# Reading a minibinder's interface with a nitrite reductase subunit

The starting design is a 67-residue minibinder that lays two helices against its target, the small subunit of nitrite reductase [NAD(P)H].

Target sequence: MTATLQRSDVQASWRTVCQRADLVANSGVVAWVDGAQVALFYLPREGDAVYAVDHRDPKSGANVIGRGIVGHLAGALVVASPLYKQHFRLADGSCVEFPEQRLRVWPARITGDAVEIAA

Starting binder: MTEEERREKQIQILKKIYEELENKFLKEIKKNGLSWAEVHKKFRKKYQELFEKKKSKYPDLDIEINQ

A model of the two together, with the target as the first chain:
Amino acid sequence: MTATLQRSDVQASWRTVCQRADLVANSGVVAWVDGAQVALFYLPREGDAVYAVDHRDPKSGANVIGRGIVGHLAGALVVASPLYKQHFRLADGSCVEFPEQRLRVWPARITGDAVEIAA
Amino acid sequence: MTEEERREKQIQILKKIYEELENKFLKEIKKNGLSWAEVHKKFRKKYQELFEKKKSKYPDLDIEINQ
Repeated sequence: MTATLQRSDVQASWRTVCQRADLVANSGVVAWVDGAQVALFYLPREGDAVYAVDHRDPKSGANVIGRGIVGHLAGALVVASPLYKQHFRLADGSCVEFPEQRLRVWPARITGDAVEIAA
Repeated sequence: MTEEERREKQIQILKKIYEELENKFLKEIKKNGLSWAEVHKKFRKKYQELFEKKKSKYPDLDIEINQ
């Protein structure tokens, strides 16, 4: 997919956070972006999708989400927290079990050899 | 102690283990100049090994709580 970088006065633009070769299939790796630890989940069997979500578990406060197991639940791709096992939807960060819990998510894409998020 | 209180104590032990390992890997990133993602990928198996070693020091830690 050819991506067009958008530049606006508010700094919401696509930026490279790692290389495609750094991703681990069906698992998470973490990048540092603007003071946040961002977990990048790569799902090659889901149309080569990449998802960017907060590494911080909102219930525990621990930076563990990127260590979670990816799966399907309730019709969605999810990651399970390693601690409380609650499931967060990778697409929007909402929690299946507890509506008050939410991960921040970033738009993410693979462009050639680069992995980019919109921050 | 209720079962919920027992589960919460076990989750706090597990949280401590993760936090210790995350701090160790943060220092490794700062020391080596490698990218965050690169360290996470390169040392993934070592992280798992260290986690199991730390977990083994808590013989009462119930694996079902970790699900």

Helix 1 runs along the target's loops, with binder residues E8, I11, L14, K15 and Y18 gathered around target P82, L83 and Y84, and binder E22 reaching target H55 and R67. Helix 2 sets W36, A37 and H40 against the target strand carrying V29 and V30, while its K41 and R44 lie beside target V24.

All structures and binding outcomes here are computer predictions, not measurements. Each variant is built on, and compared with, the best design so far: the incumbent. Mutations are always in the binder.

1. What happens with K15->I and H40->Q together? Prediction: the variant binds much more weakly. I15 still rests against target S60, A62 and L83, but cannot make lysine's hydrogen bond to the S60 backbone. Q40 keeps target V29 while losing V30 and the hydrogen bond to R67, and binder R44 lets go of target S27. Both helices give up polar contacts, so either mutation could be responsible.

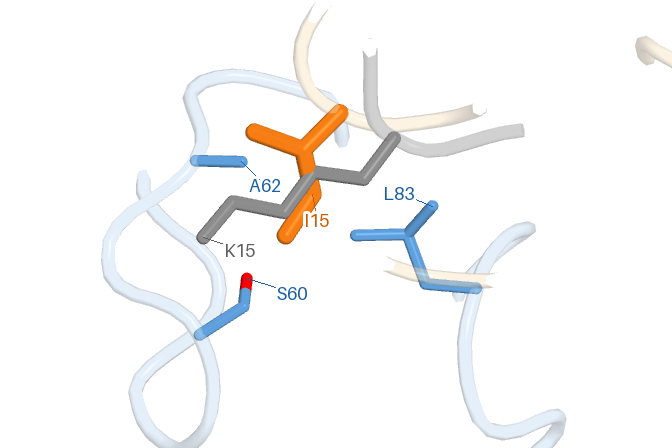
K15->I beside target S60, A62 and L83, with the old side chain gray, the new one orange and target residues blue, as in all the close-ups. These views use one predicted model apiece and draw its polar contacts as dashes; the text goes by what most predictions agree on, which may be fewer bonds.

2. How do K41->W and Y47->E fare on helix 2? Prediction: this is a poorer binder. Tryptophan keeps target V24 but loses lysine's contact with D22 and its hydrogen bond to the A21 backbone. E47 replaces packing against target R67 with a salt bridge. Binder H40 and R44 also lose their holds on target V29 and S27, respectively, and the new charge pair apparently cannot cover the losses.

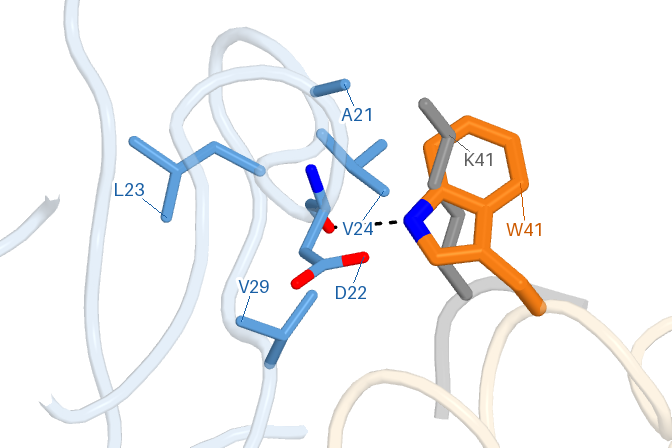
K41->W with target A21, D22, L23, V24 and V29.

3. What does E8->K do near the start of helix 1? Prediction: binding is weaker. Glutamate both packs against target Y84 and hydrogen-bonds to it, whereas lysine finds no lasting partner. A carboxylate can accept a hydrogen bond from a tyrosine hydroxyl and a charged amine cannot, which may explain the difference.

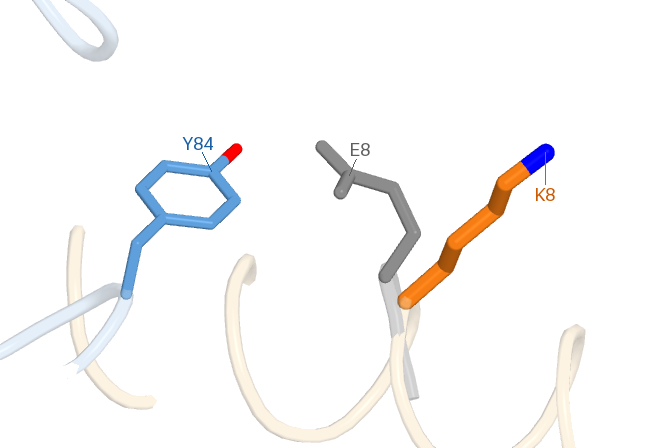
E8->K next to target Y84.

4. What about E22->P, further along the same helix? Prediction: a far poorer binder, which cannot be placed on the target with confidence. The mutation removes the side chain that hydrogen-bonds to target H55 and forms a salt bridge with R67. Proline also lacks the backbone NH that a helix relies on, so the damage could involve the fold as well as the contacts.

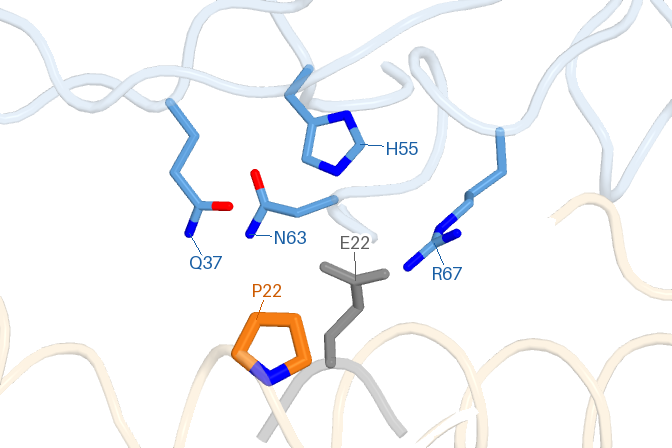
E22->P with target Q37, H55, N63 and R67.

5. How does Y47->R change things? Prediction: the variant binds far more weakly. Tyrosine lies against target R67, but the new arginine makes no consistent contact, and the binder shifts position. Replacing an aromatic ring with a positive charge beside another positive charge plausibly turns a favorable pairing into a repulsive one.

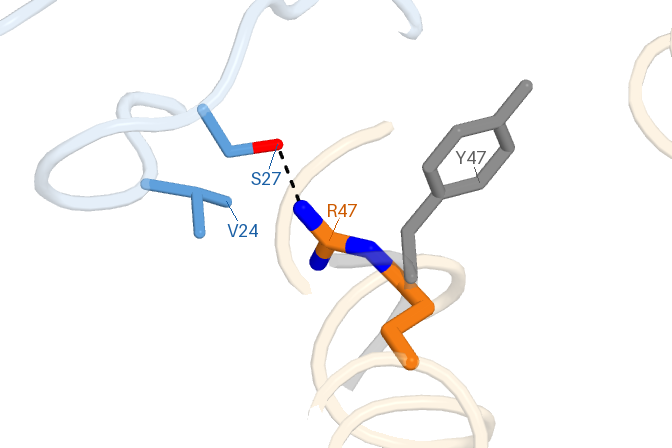
Y47->R with target V24 and S27, the old binder overlaid on the new pose.

6. What if E8->K is combined with I11->F? Prediction: a much poorer binder, with no reliable placement on the target. Both original residues touch target Y84. The drop exceeds that for E8->K alone, suggesting that the bulkier ring fits badly where isoleucine sat, at least in this combination. Without a trustworthy pose, the contacts cannot confirm that.

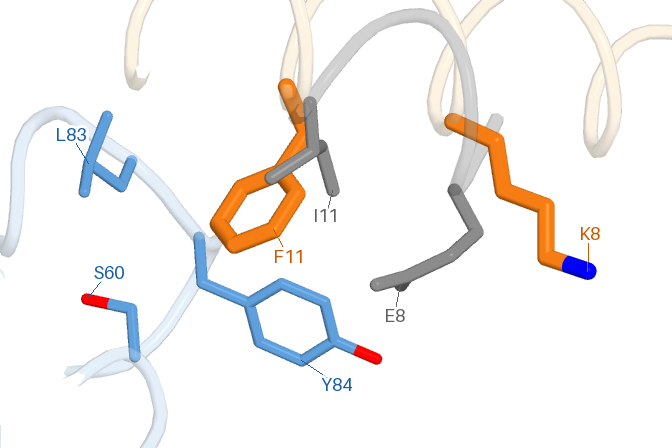
I11->F and E8->K with target S60, L83 and Y84.

7. Where does L14->R leave the design? Prediction: binding is about the same. Leucine's packing against target L83 gives way to hydrogen bonds with the backbone of P82 and L83. The arginine also brings its positive charge close to target K85, so gains and costs may cancel. The starting design remains the incumbent.

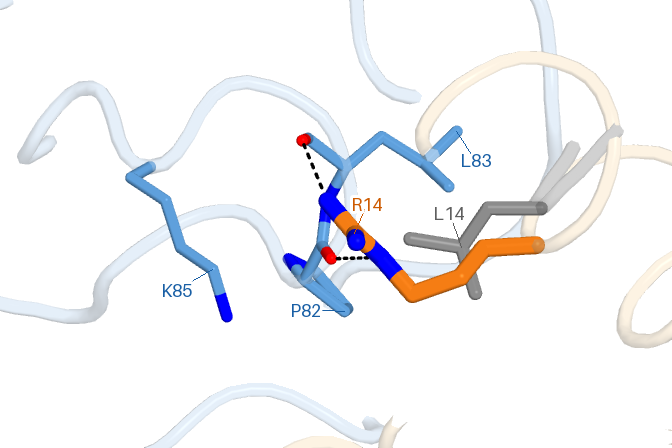
L14->R with target P82, L83 and K85.

8. How does E8->M compare with the incumbent? Prediction: it binds more weakly. Methionine is flexible and could in principle lie against an aromatic ring, yet it keeps neither glutamate's packing nor its hydrogen bond with target Y84. With a positive and a nonpolar replacement both falling short, the hydrogen bond looks like what holds this side chain in place.

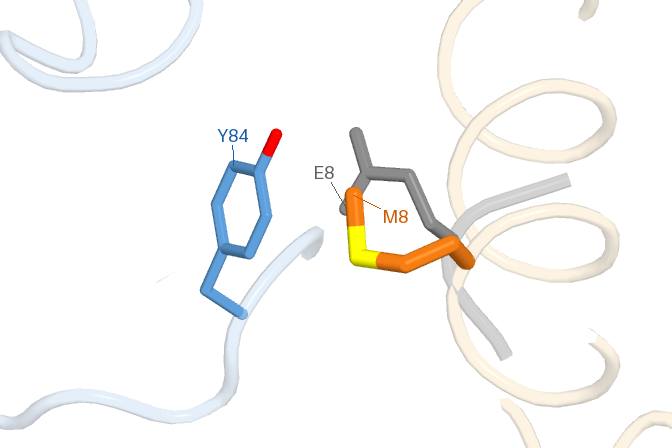
E8->M beside target Y84.

9. What does H40->Q do by itself? Prediction: binding is essentially unchanged. Glutamine only grazes target V29, V30 and R67, where histidine packed and hydrogen-bonded, and binder W36 loses touch with target W32. Those contacts seem dispensable here. The large loss in variant 1 therefore probably comes from K15->I, or from the two mutations acting together.

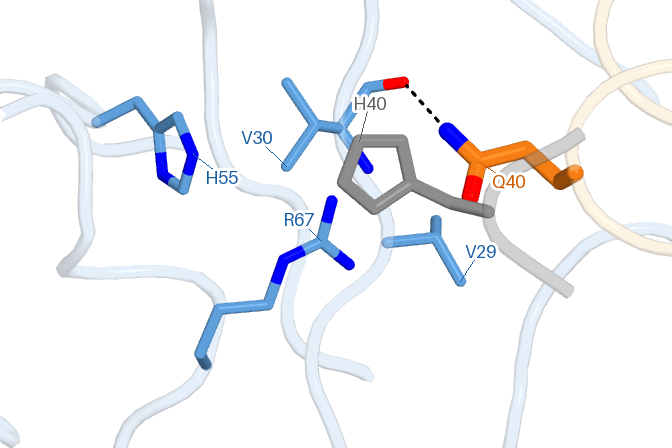
H40->Q with target V29, V30, H55 and R67.

10. What is the effect of R44->Y? Prediction: the variant is about as good a binder as the incumbent. Arginine packs on target V24 and hydrogen-bonds to S27 and the G28 backbone, while tyrosine settles on nothing. Binder W36 also loses target W32, and binder H40 loses target V30. The contacts do not explain why this costs so little.

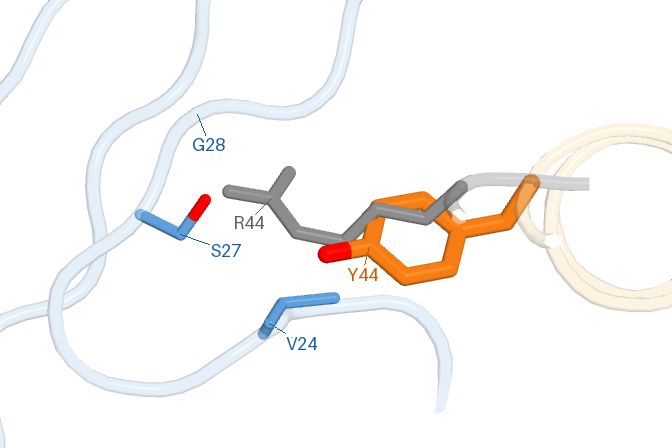
R44->Y with target V24, S27 and G28.

11. What comes of K41->R? Prediction: a better binder. Arginine retains lysine's hydrogen bond to the target A21 backbone and its packing on D22 and V24, and it adds a salt bridge with D22. Its broad guanidinium group can probably serve the backbone carbonyl and the acid at once. K41->R is carried forward in the new incumbent.

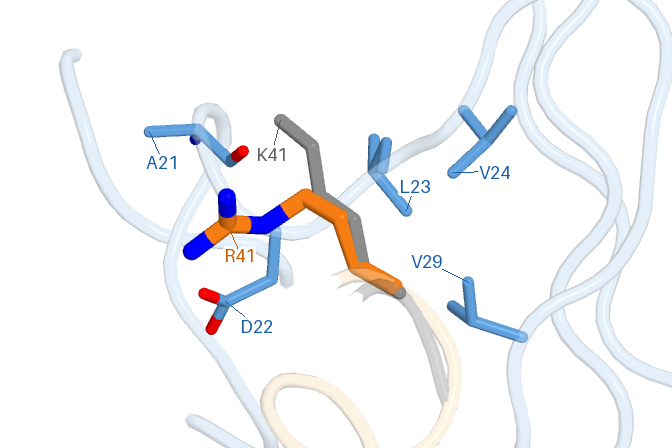
K41->R with target A21, D22, L23, V24 and V29.

12. How do A37->E and E64->D fare together? Prediction: binding is much weaker. Alanine sits close to target C18, D22 and V29, with a backbone-to-backbone hydrogen bond to V30. E37 loses that bond and instead lies against target A21 and D22, making a backbone hydrogen bond to D22. Binder R41 loses its grip on target A21 and V24, and binder W36 leaves target A31. In the binder's tail, D64 only brushes target K85, where E64 made a backbone hydrogen bond. An acid beside target D22 is a plausible culprit, though neither mutation is tested alone.

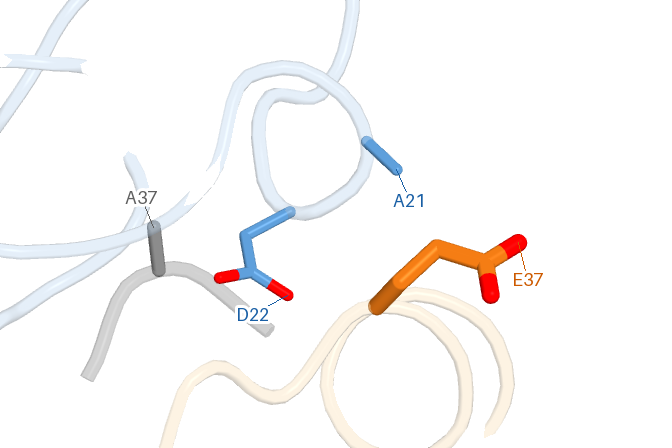
A37->E with target A21 and D22, the old binder superimposed on the new pose.

13. What happens when L14->R is paired with E22->A? Prediction: a far poorer binder. R14 touches target L83 and hydrogen-bonds to the P82 backbone, again close to positive K85. Alanine cannot replace glutamate's salt bridge with target R67, and binder R44 loses its bond to target S27. Since L14->R alone made little difference to the starting design, the missing salt bridge is the likelier cause. Alanine suits helices, so this also hints that E22->P cost more than helix shape.

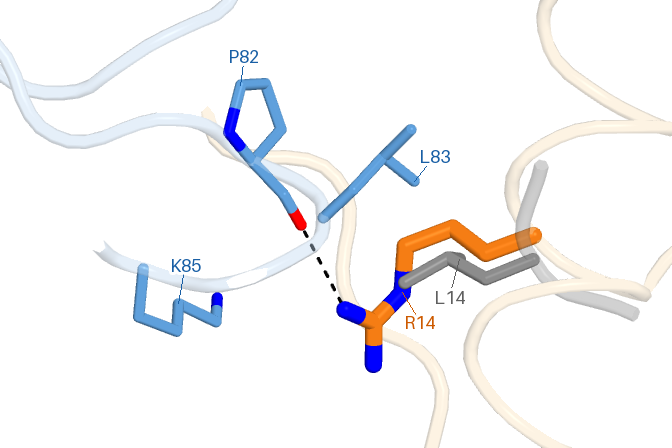
L14->R near target P82, L83 and K85.

14. What about Y18->E together with I65->A? Prediction: the variant binds much more weakly. Tyrosine spans target V64, R67, P82 and L83, whereas glutamate touches N63 and forms a salt bridge with R67. Position 65, in the binder's tail, makes only glancing contact before and after. Helix 1 picks up some packing elsewhere, but its E8 loses target Y84 and its K15 loses target L83. Removing the ring from a largely nonpolar patch probably matters most, although the pair cannot be separated.

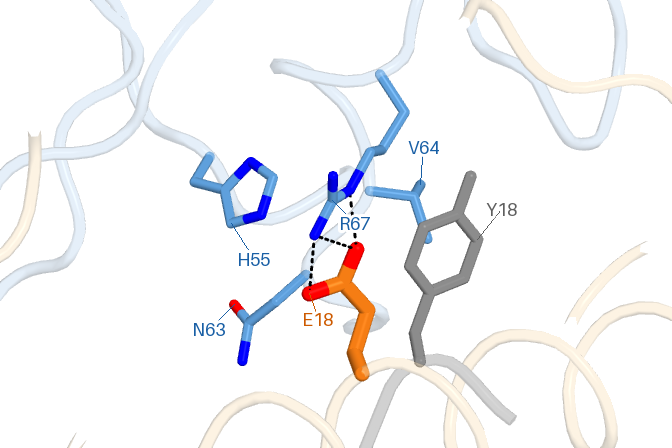
Y18->E with target H55, N63, V64 and R67, the old binder laid over the new pose.

15. How do the neighboring mutations W36->L and A37->R play out? Prediction: the variant binds more tightly, in a shifted pose. Leucine gives up tryptophan's contacts with target W32 and Q37, keeps V30 and A31, and takes over C18, D22 and V29, which alanine had touched. R37 loses the backbone bond to target V30, but hydrogen-bonds to the backbone of A21 and L23 and packs on D22 and V24. Binder R41 gives up target A21, binder H40 trades target V30 and R67 for V24 and S27, and binder E22 gains a hydrogen bond to target H55. The smaller leucine may let helix 2 reseat while arginine reaches the carbonyls, but the credit belongs to the pair. Both join K41->R in the incumbent.

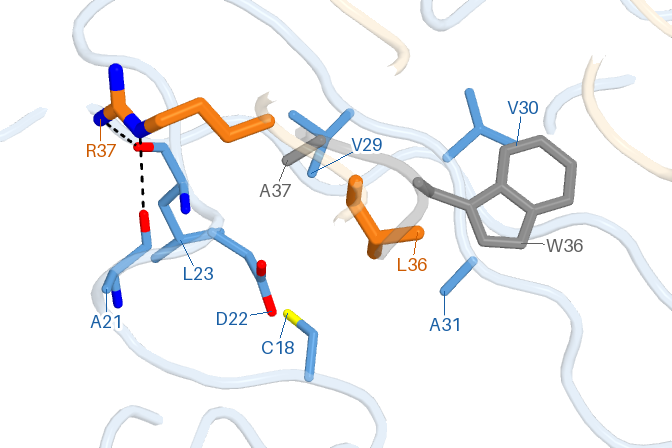
W36->L and A37->R with target C18, A21, D22, L23, V29, V30 and A31, the old binder overlaid on the new pose.

16. What does F43->E do on helix 2? Prediction: a poorer binder. Phenylalanine packs against target R67, while glutamate makes no stable contact despite its complementary charge. The pose moves, bringing binder I29 onto target W32 and binder Y47 onto target R67, but binder R37 loses its bonds to target A21 and L23, and binder H40 leaves target V24. The ring may help position the whole helix.

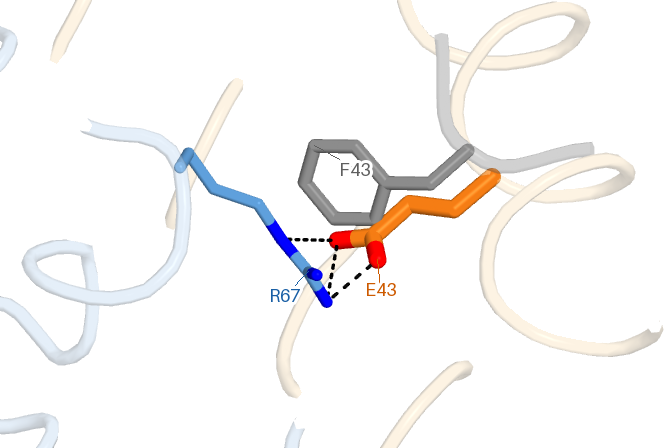
F43->E beside target R67.

The best design is variant 15, carrying W36->L, A37->R and K41->R. It is a far better predicted binder than the start, with a confidently modelled interface.

Final binder: MTEEERREKQIQILKKIYEELENKFLKEIKKNGLSLREVHRKFRKKYQELFEKKKSKYPDLDIEINQ

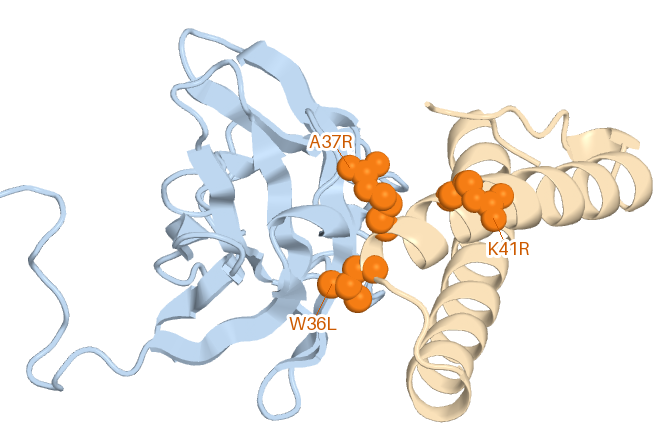
The final complex, with the target pale blue, the binder pale orange and the side chains that differ from the start shown as orange spheres.

So what does this target want? On helix 1, the predictions favor glutamate at binder position 8 to hydrogen-bond with target Y84, with isoleucine at 11 packing alongside. They support lysine at 15 for the target S60 backbone, tyrosine at 18 across the V64, P82 and L83 patch, and glutamate at 22 for H55 and R67. The evidence for 11, 15 and 18 comes only from paired mutations.

On helix 2, they favor leucine at 36 against the target's V29 to A31 strand, combined with arginine at 37 for the backbone around D22. Arginine at 41 helps in the earlier pose, though it has no steady contact in the final one. An aromatic ring against target R67 also appears valuable, supplied first by binder Y47 and finally by F43. Positions 14, 40 and 44 each tolerate the replacement tried in the starting design.

The predictions argue against proline within helix 1, an acid facing target D22 and a positive charge at binder position 47 near target R67. They also discourage swapping the rings around R67 for glutamate: every variant that does so is predicted to bind more weakly, even when a salt bridge forms.